The binder covers a run of β-strands and neighbouring loops on a late embryogenesis abundant protein of the LEA-2 subgroup from Malus baccata. All structures and binding effects described here are computed predictions, not measurements.

Target: MDVQFGVKNTNFGHFKYGDGIVEFDYRGTKIGQTNVYEAHARALSTKKVDTSLYLSSNELKGNSQLASDISSGIILVTSTSRLEGKIHLIKVIEKRSAQLNCTMEIVLATQSVQNIVCK

Starting nanobody: EVQLVESGGGLVQPGGSLRLSCAASGRTSSIYKMAWFRQAPGQEREFVAGIRWSDGSTLYADSVRGRFTNSRDNSKNTLYLQMNSLRAEDTAVYYCAAAGEGGIVVVLGDDDSAYWGQGTLVTVSS

In silico complex, binder last:
């Protein structure tokens, strides 16, 4: 399942970030993770980051709430990440990190995301 | 919403001067910093000069330091760029940008990082 994030850069310099991980949790259980590859978000721009979510049934065996959510067709998932990088503005380099903490509904029939709420 | 309108562009000879203005309107209380960027044909948009709105501190690209001066008029919510000793390589469309506090934030979906004006053309030619 594909998920798109944005790295929003409100600095006057480019934000160049290295490889990182997005983790996905279901009701406190880690259900998957995916890579975010190094890239840059240009000054005063948002860089779109495409990633994929793969559900691991092994991590969810014995979870009775999952059976109910599957039958309803909607699973509530939390995504978290921390991107480490540097702001490059005129020969000045500043280390910065960015954090993702969003909750989203996954619609199983369409393999789509809805009702995204971020902190 | 913040709206930005640039003015003051035009044709000028090398060594000449121009003063650009960028008037901000709308929810201007959300503006923490403003900047000028420019884009020459076939090139990426590049930073020219920035100003932090609270204290007026300024930052300049090396290519314009000593020739360009950023300034502001808080009563008119207007950013100025005084351009002196203009050179042919300064020819570009000049854009004004305004941004809030925030730095780097990860979001879901598309979200604009800043408000941009439509640009004003500066041509330096003999």
């Amino acid at each position: 399942m594909d998920v798109q994030f944005g790295v929003k850069n409100t600095n006057f310099g480019h934000f160049k970030y290295g490889d990182g991980i997005v983790e996905f949790d279901y009701r406190g259980t880690k259900i998957g993770q995916t890579n975010v590859y190094e890239a840059h978000a240009r000054a005063l721009s948002t860089k779109k980051v495409d990633t994929s979510l793969y559900l691991s049934s092994n991590e969810l065996k014995g979870n009775s709430q999952l059976a109910s959510d599957i039958s309803s067709g909607i699973i509530l998932v939390t995504s978290t990440s921390r991107l480490e990088g540097k702001i490059h503005l005129i020969k000045v380099i500043e280390k910065r990190s960015a954090q993702l903490n969003c909750t989203m509904e996954i619609v199983l029939a369409t393999q789509s995301v809805q009702n995204i709420v971020c902190k | 919403e913040v709206q930005l309108v640039e003015s003051g562009g035009g044709l000028v000879q090398p060594g000449g001067s121009l003063r650009l203005s960028c008037a901000a309107s709308g929810r201007t209380s959300s503006i923490y910093k403003m900047a000028w960027f420019r884009q020459a044909p076939g090139q990426e948009r590049e930073f020219v000069a920035g100003i932090r709105w609270s204290d007026g501190s300024t930052l300049y690209a090396d290519s314009v330091r000593g020739r360009f001066t950023n300034s502001r008029d808080n009563s008119k919510n207007t950013l100025y760029l005084q351009m002196n000793s203009l050179r042919a390589e300064d020819t570009a469309v000049y854009y004004c940008a305004a941004a809030g506090e925030g730095g780097i934030v990860v979001v879901l979906g598309d979200d604009d990082s800043a408000y941009w004006g439509q640009g004003t053309l500066v041509t330096v030619s003999s």

Numbering is sequential along each chain, not by an antibody scheme. The binder's CDR3 pairs its backbone with target Gly6, Lys8 and Thr10, while CDR1, CDR2 and framework residues cover target Phe12, Leu44, Leu89 and Ile90. Each round alters the baseline, the best design so far.

## Round 1: V106S

Binder Val106, in CDR3, rests against target Phe5, Ala98, Gln99 and Leu100. Serine is inferior by the score and is dropped. It retains only target Leu100, probably because a small polar side chain covers this greasy patch poorly.

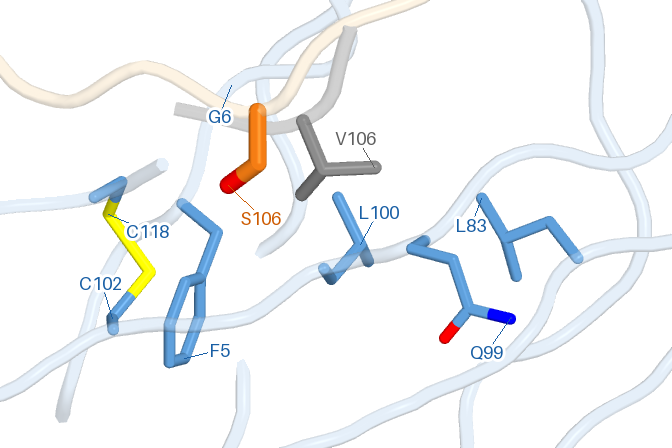
V106S, with the old side chain gray, the new one orange, and target residues including Phe5 and Leu100 blue. Only one of the repeated predictions is pictured each time, with dashes for its possible hydrogen bonds; the text goes by what most predictions agree on, which may be fewer bonds.

## Round 2: V107I

Binder Val107, in CDR3, touches target Gly6 and hydrogen-bonds with it, backbone to backbone. Isoleucine is predicted to be tolerated, with no clear gain, so the baseline stands. Both contacts persist, and small gains and losses around target Lys48 and Lys8 may cancel out.

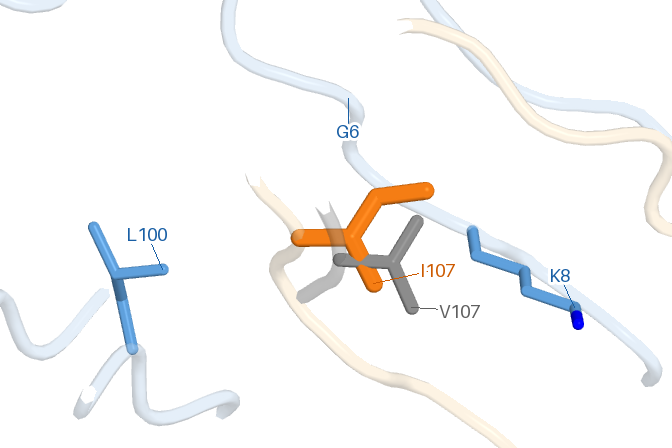
V107I beside target Gly6, Lys8 and Leu100.

## Round 3: I104A and L108F

In CDR3, binder Ile104 contacts target Asn9, Phe15, Ile87 and Ala98, and binder Leu108 contacts target Phe5, Cys102, Ile116 and Cys118. Together, the two changes are predicted to be advantageous, and both enter the baseline.

The alanine keeps only target Phe15 and Ala98. The phenylalanine gives up target Cys118 but adds Ser79, Leu100 and Met104, while binder Val106 gains a backbone hydrogen bond with target Gln99. The ring plausibly fills a hydrophobic hollow, but neither change is tested alone, so the credit belongs to the pair.

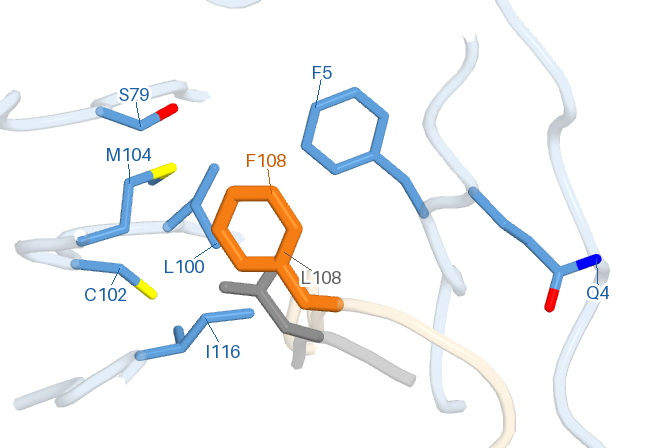
L108F among target Phe5, Ser79, Leu100, Cys102, Met104 and Ile116.

## Round 4: V106F

Binder Val106 now meets target Leu83 as well as Phe5, Ala98, Gln99 and Leu100. By the score, phenylalanine is inferior, and valine stays. The ring reaches target Val7, Val22, Val36 and Ser81 but loses the backbone bond to Gln99, suggesting that its bulk displaces the loop.

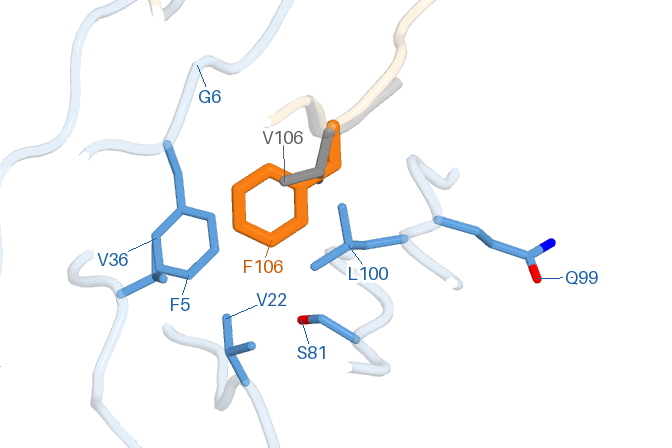
V106F with target Phe5, Val22, Val36, Ser81 and Gln99.

## Round 5: V106Q

Glutamine replaces binder Val106 among target Phe5, Leu83 and Leu100. The change is predicted to be severely damaging and is discarded. No reliable binding arrangement emerges, perhaps because burying an amide in nonpolar surroundings is costly.

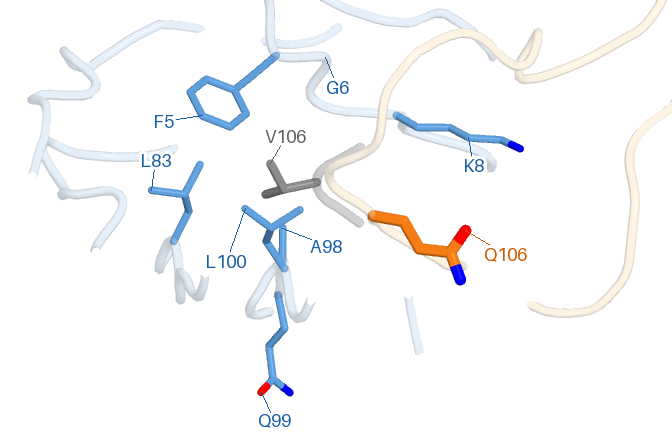
V106Q laid onto the earlier design's pose, near target Phe5, Leu83 and Leu100.

## Round 6: A114V

Binder Ala114, late in CDR3, leans on target Leu44. Valine proves inferior by the score and is not kept. It still touches that leucine, and binder Ser113 gains a hydrogen bond to target Lys8, but the loop loses backbone bonds to target Gln4, Asn11 and Thr46. The extra bulk may nudge CDR3 out of place.

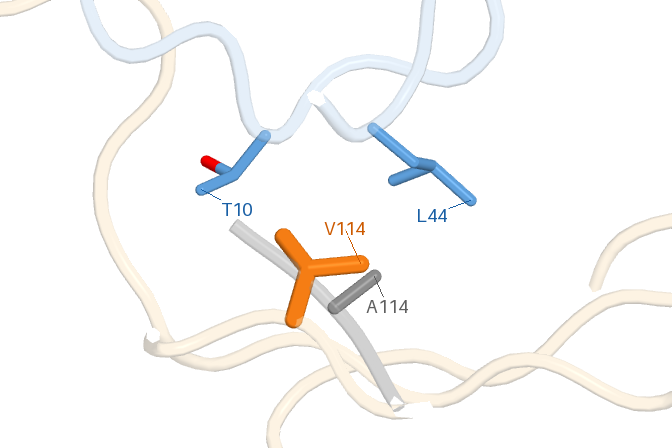
A114V beside target Thr10 and Leu44.

## Round 7: F108G

Binder Phe108 sits among target Phe5, Ser79, Leu100, Cys102, Met104 and Ile116. Removing its side chain is predicted to be damaging, so the ring stays. Glycine only grazes the target, presumably leaving the hollow empty.

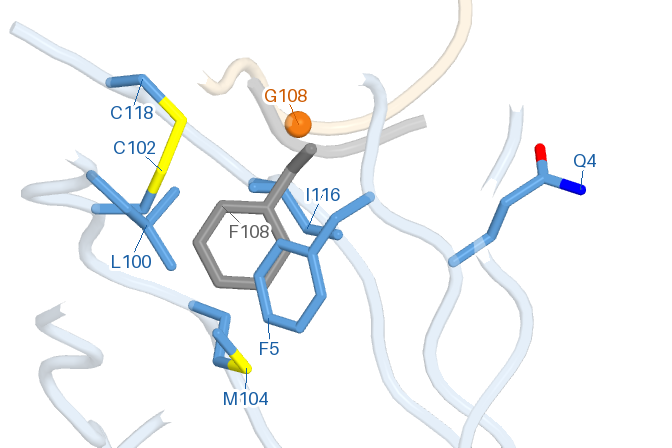
F108G with target Phe5, Cys102, Met104 and Ile116.

## Round 8: V106L

Leucine takes the place of binder Val106 against target Phe5, Leu83, Ala98, Gln99 and Leu100. The result is about level by the score, and the baseline is unchanged. Leucine contacts target Val7, Leu83 and Leu100 and preserves the backbone bond to Gln99. A modestly larger aliphatic group apparently fits without disturbing that pairing.

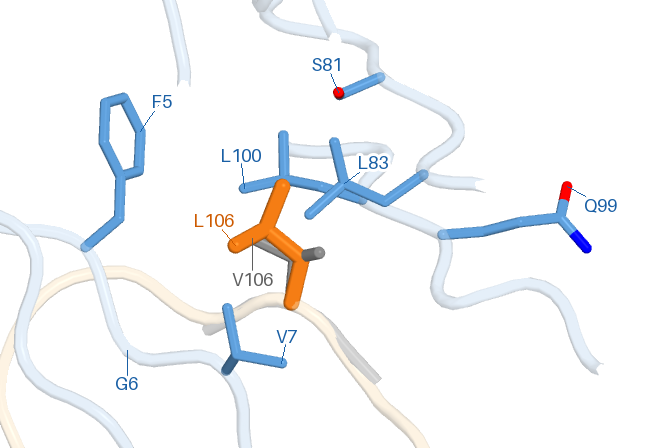
V106L with target Val7, Leu83, Gln99 and Leu100.

## Round 9: A97L

Binder Ala97, at the base of CDR3, makes only glancing contact with target Leu44. Leucine is far inferior by the score and is rejected. The complex cannot be modelled with confidence, so contacts offer no explanation, though crowding at the loop's base is possible.

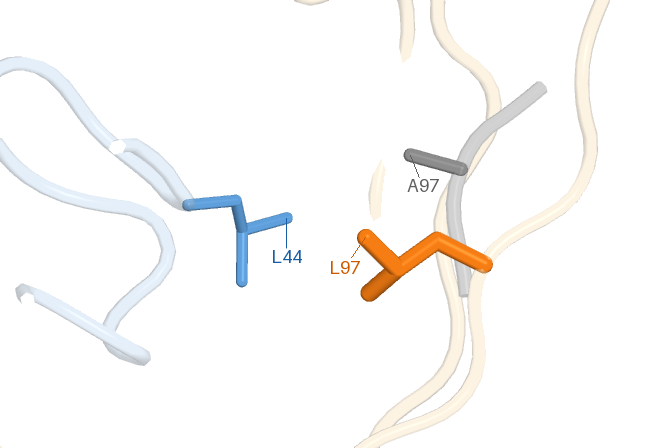
A97L near target Leu44.

## Round 10: V106G

This change removes the side chain that binder Val106 lays against target Phe5, Leu83 and Leu100. It is predicted to be highly damaging, and valine remains. The binder has no dependable placement, likely because glycine both sacrifices hydrophobic contact and loosens the paired strand.

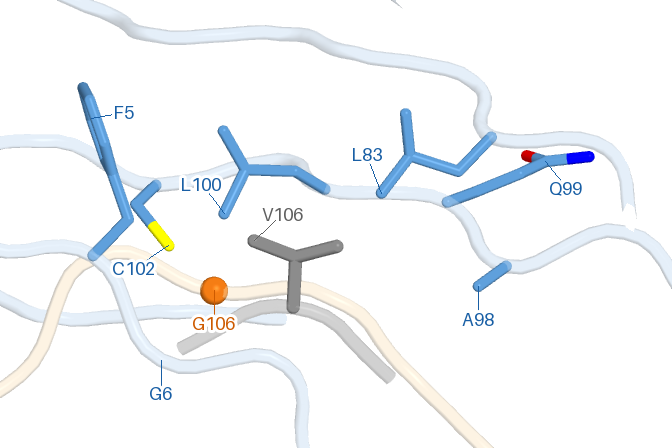
V106G with target Phe5, Leu83, Ala98 and Leu100.

## Round 11: F108E

Glutamate replaces binder Phe108 in the hollow lined by target Phe5, Leu100, Met104 and Ile116. The variant is greatly inferior by the score and is set aside. Of the ring's partners, only target Ile116 remains. Since glycine costs less, a charge in this nonpolar site seems to carry a penalty beyond lost packing.

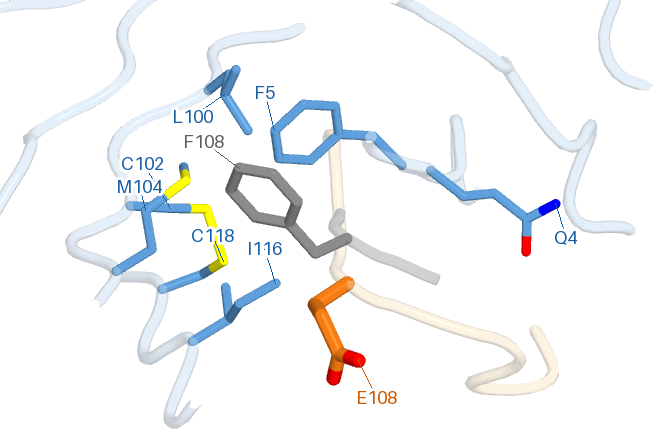
F108E with target Phe5, Leu100, Met104 and Ile116.

## Round 12: S113L

Binder Ser113, in CDR3, lies against target Leu44 and Ser45 and hydrogen-bonds to Ser45 and Thr46. Leucine is predicted to be strongly damaging, so serine is retained. No trustworthy complex results. Leucine lacks the hydroxyl for those bonds and may also be too large.

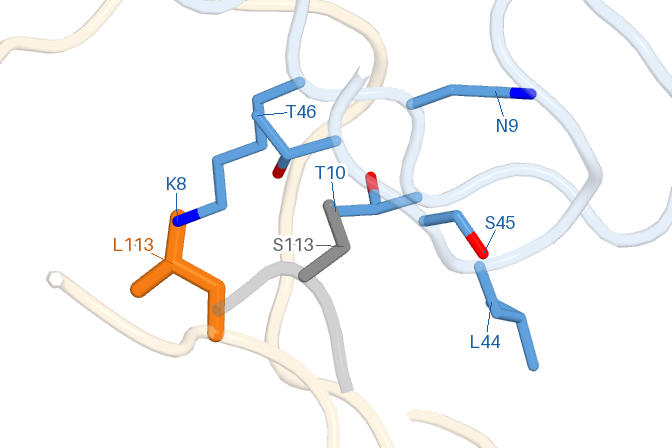
S113L laid onto the earlier design's pose, near target Leu44, Ser45 and Thr46.

## Round 13: G50T

Binder Gly50, in CDR2, just brushes target Phe12. Threonine comes out inferior by the score and is dropped. It makes fuller contact with that ring and nothing is lost elsewhere, so the contacts leave the decline unexplained.

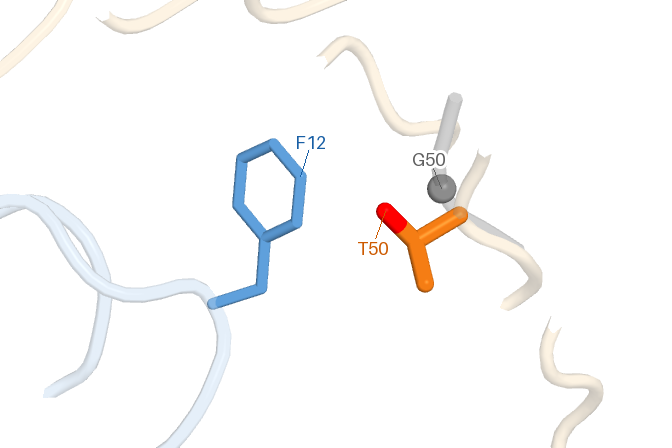
G50T beside target Phe12.

## Round 14: V107I

Binder Val107 still pairs with target Gly6 and, in this baseline, also touches target Lys8. Here isoleucine is predicted to be advantageous and is carried forward. Its partners are the same, but binder Gly109 gains a backbone hydrogen bond with target Gly6. The contrast with round 2 suggests that the benefit depends on the loop carrying I104A and L108F.

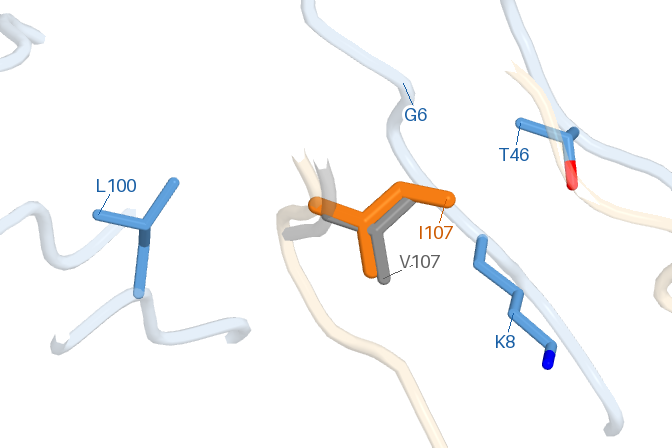
V107I with target Gly6, Lys8, Thr46 and Leu100.

## Round 15: G100F

Binder Gly100, in CDR3, scarcely reaches target Thr10. With phenylalanine the design is inferior by the score, and glycine stays. The ring finds no consistent partner, although binder Glu101 gains a salt bridge to target Lys8. The contacts do not account for the loss, which may reflect an exposed ring or reduced backbone freedom.

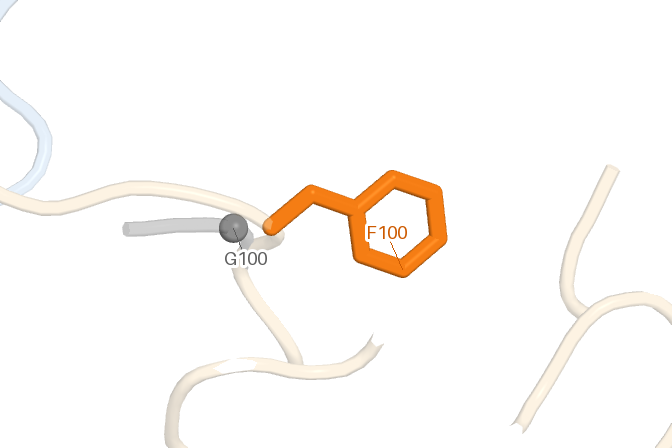
G100F, with no target residue close enough to be drawn.

## Round 16: G103T

Binder Gly103, in CDR3, hydrogen-bonds through its backbone to target Thr10 and Asn11. Threonine is superior by the score and joins the baseline. It keeps those bonds and adds one from its hydroxyl to target Thr10, the likely source of the gain.

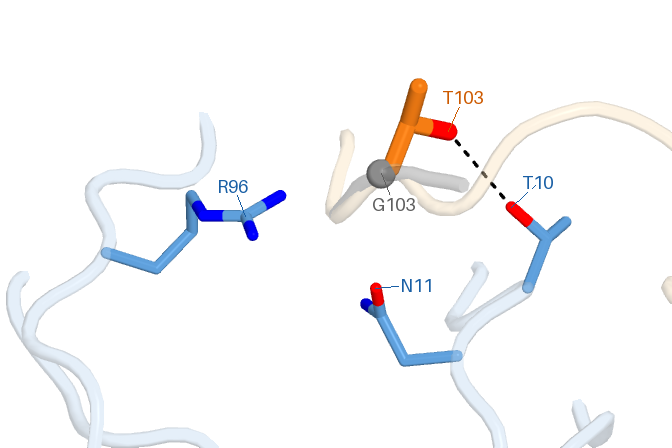
G103T with target Thr10, Asn11 and Arg96.

## Round 17: K33P

Binder Lys33, in CDR1, lies against target Phe12 and hydrogen-bonds to the backbone of target Thr10. Proline is predicted to be very damaging and is not adopted. It still touches the ring but cannot donate that bond. Binder Thr103 also loses its side-chain bond to target Thr10, and binder Leu59 leaves target Ile90, suggesting a wider disturbance.

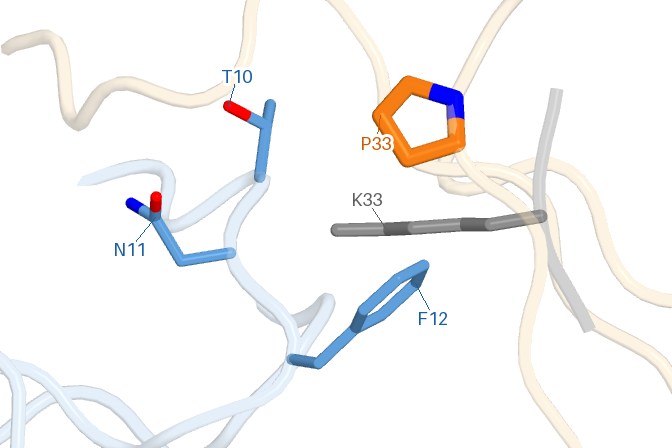
K33P beside target Thr10, Asn11 and Phe12.

## The resulting design

The best design carries G103T, I104A, V107I and L108F. It is far superior to the start by the score, and its interface is predicted with confidence.

Final sequence: EVQLVESGGGLVQPGGSLRLSCAASGRTSSIYKMAWFRQAPGQEREFVAGIRWSDGSTLYADSVRGRFTNSRDNSKNTLYLQMNSLRAEDTAVYYCAAAGEGTAVVIFGDDDSAYWGQGTLVTVSS

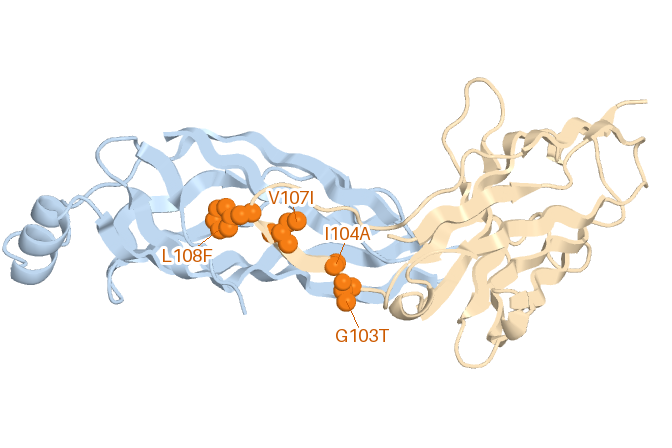
The whole final complex, with the target pale blue, the binder pale orange and the side chains that differ from the start as orange spheres.

## What this target wants

The predictions favor a CDR3 that runs as an extra strand along target Gln4 to Thr10, anchored by two hydrophobic side chains. Binder position 106 suits valine or leucine, against target Leu83 and Leu100. Position 108 suits phenylalanine, introduced together with alanine at 104, in the hollow around target Phe5, Met104 and Ile116. In that setting, isoleucine is preferred at binder 107, and threonine at 103 offers a hydroxyl to target Thr10.

Around this strand, the models favor keeping binder Lys33 for the target's Thr10 backbone, binder Ser113 for target Ser45 and Thr46, and small alanines at binder 97 and 114 near target Leu44. Binder Phe37 and Phe47 cover target Phe12, and binder Asp110 and Asp111 form salt bridges with target Lys48 and Lys8, though no round tests these.

The predictions argue against polar residues, glycine or phenylalanine at binder 106, glycine or glutamate at 108, proline at 33, and added bulk at 50, 97, 100, 113 or 114.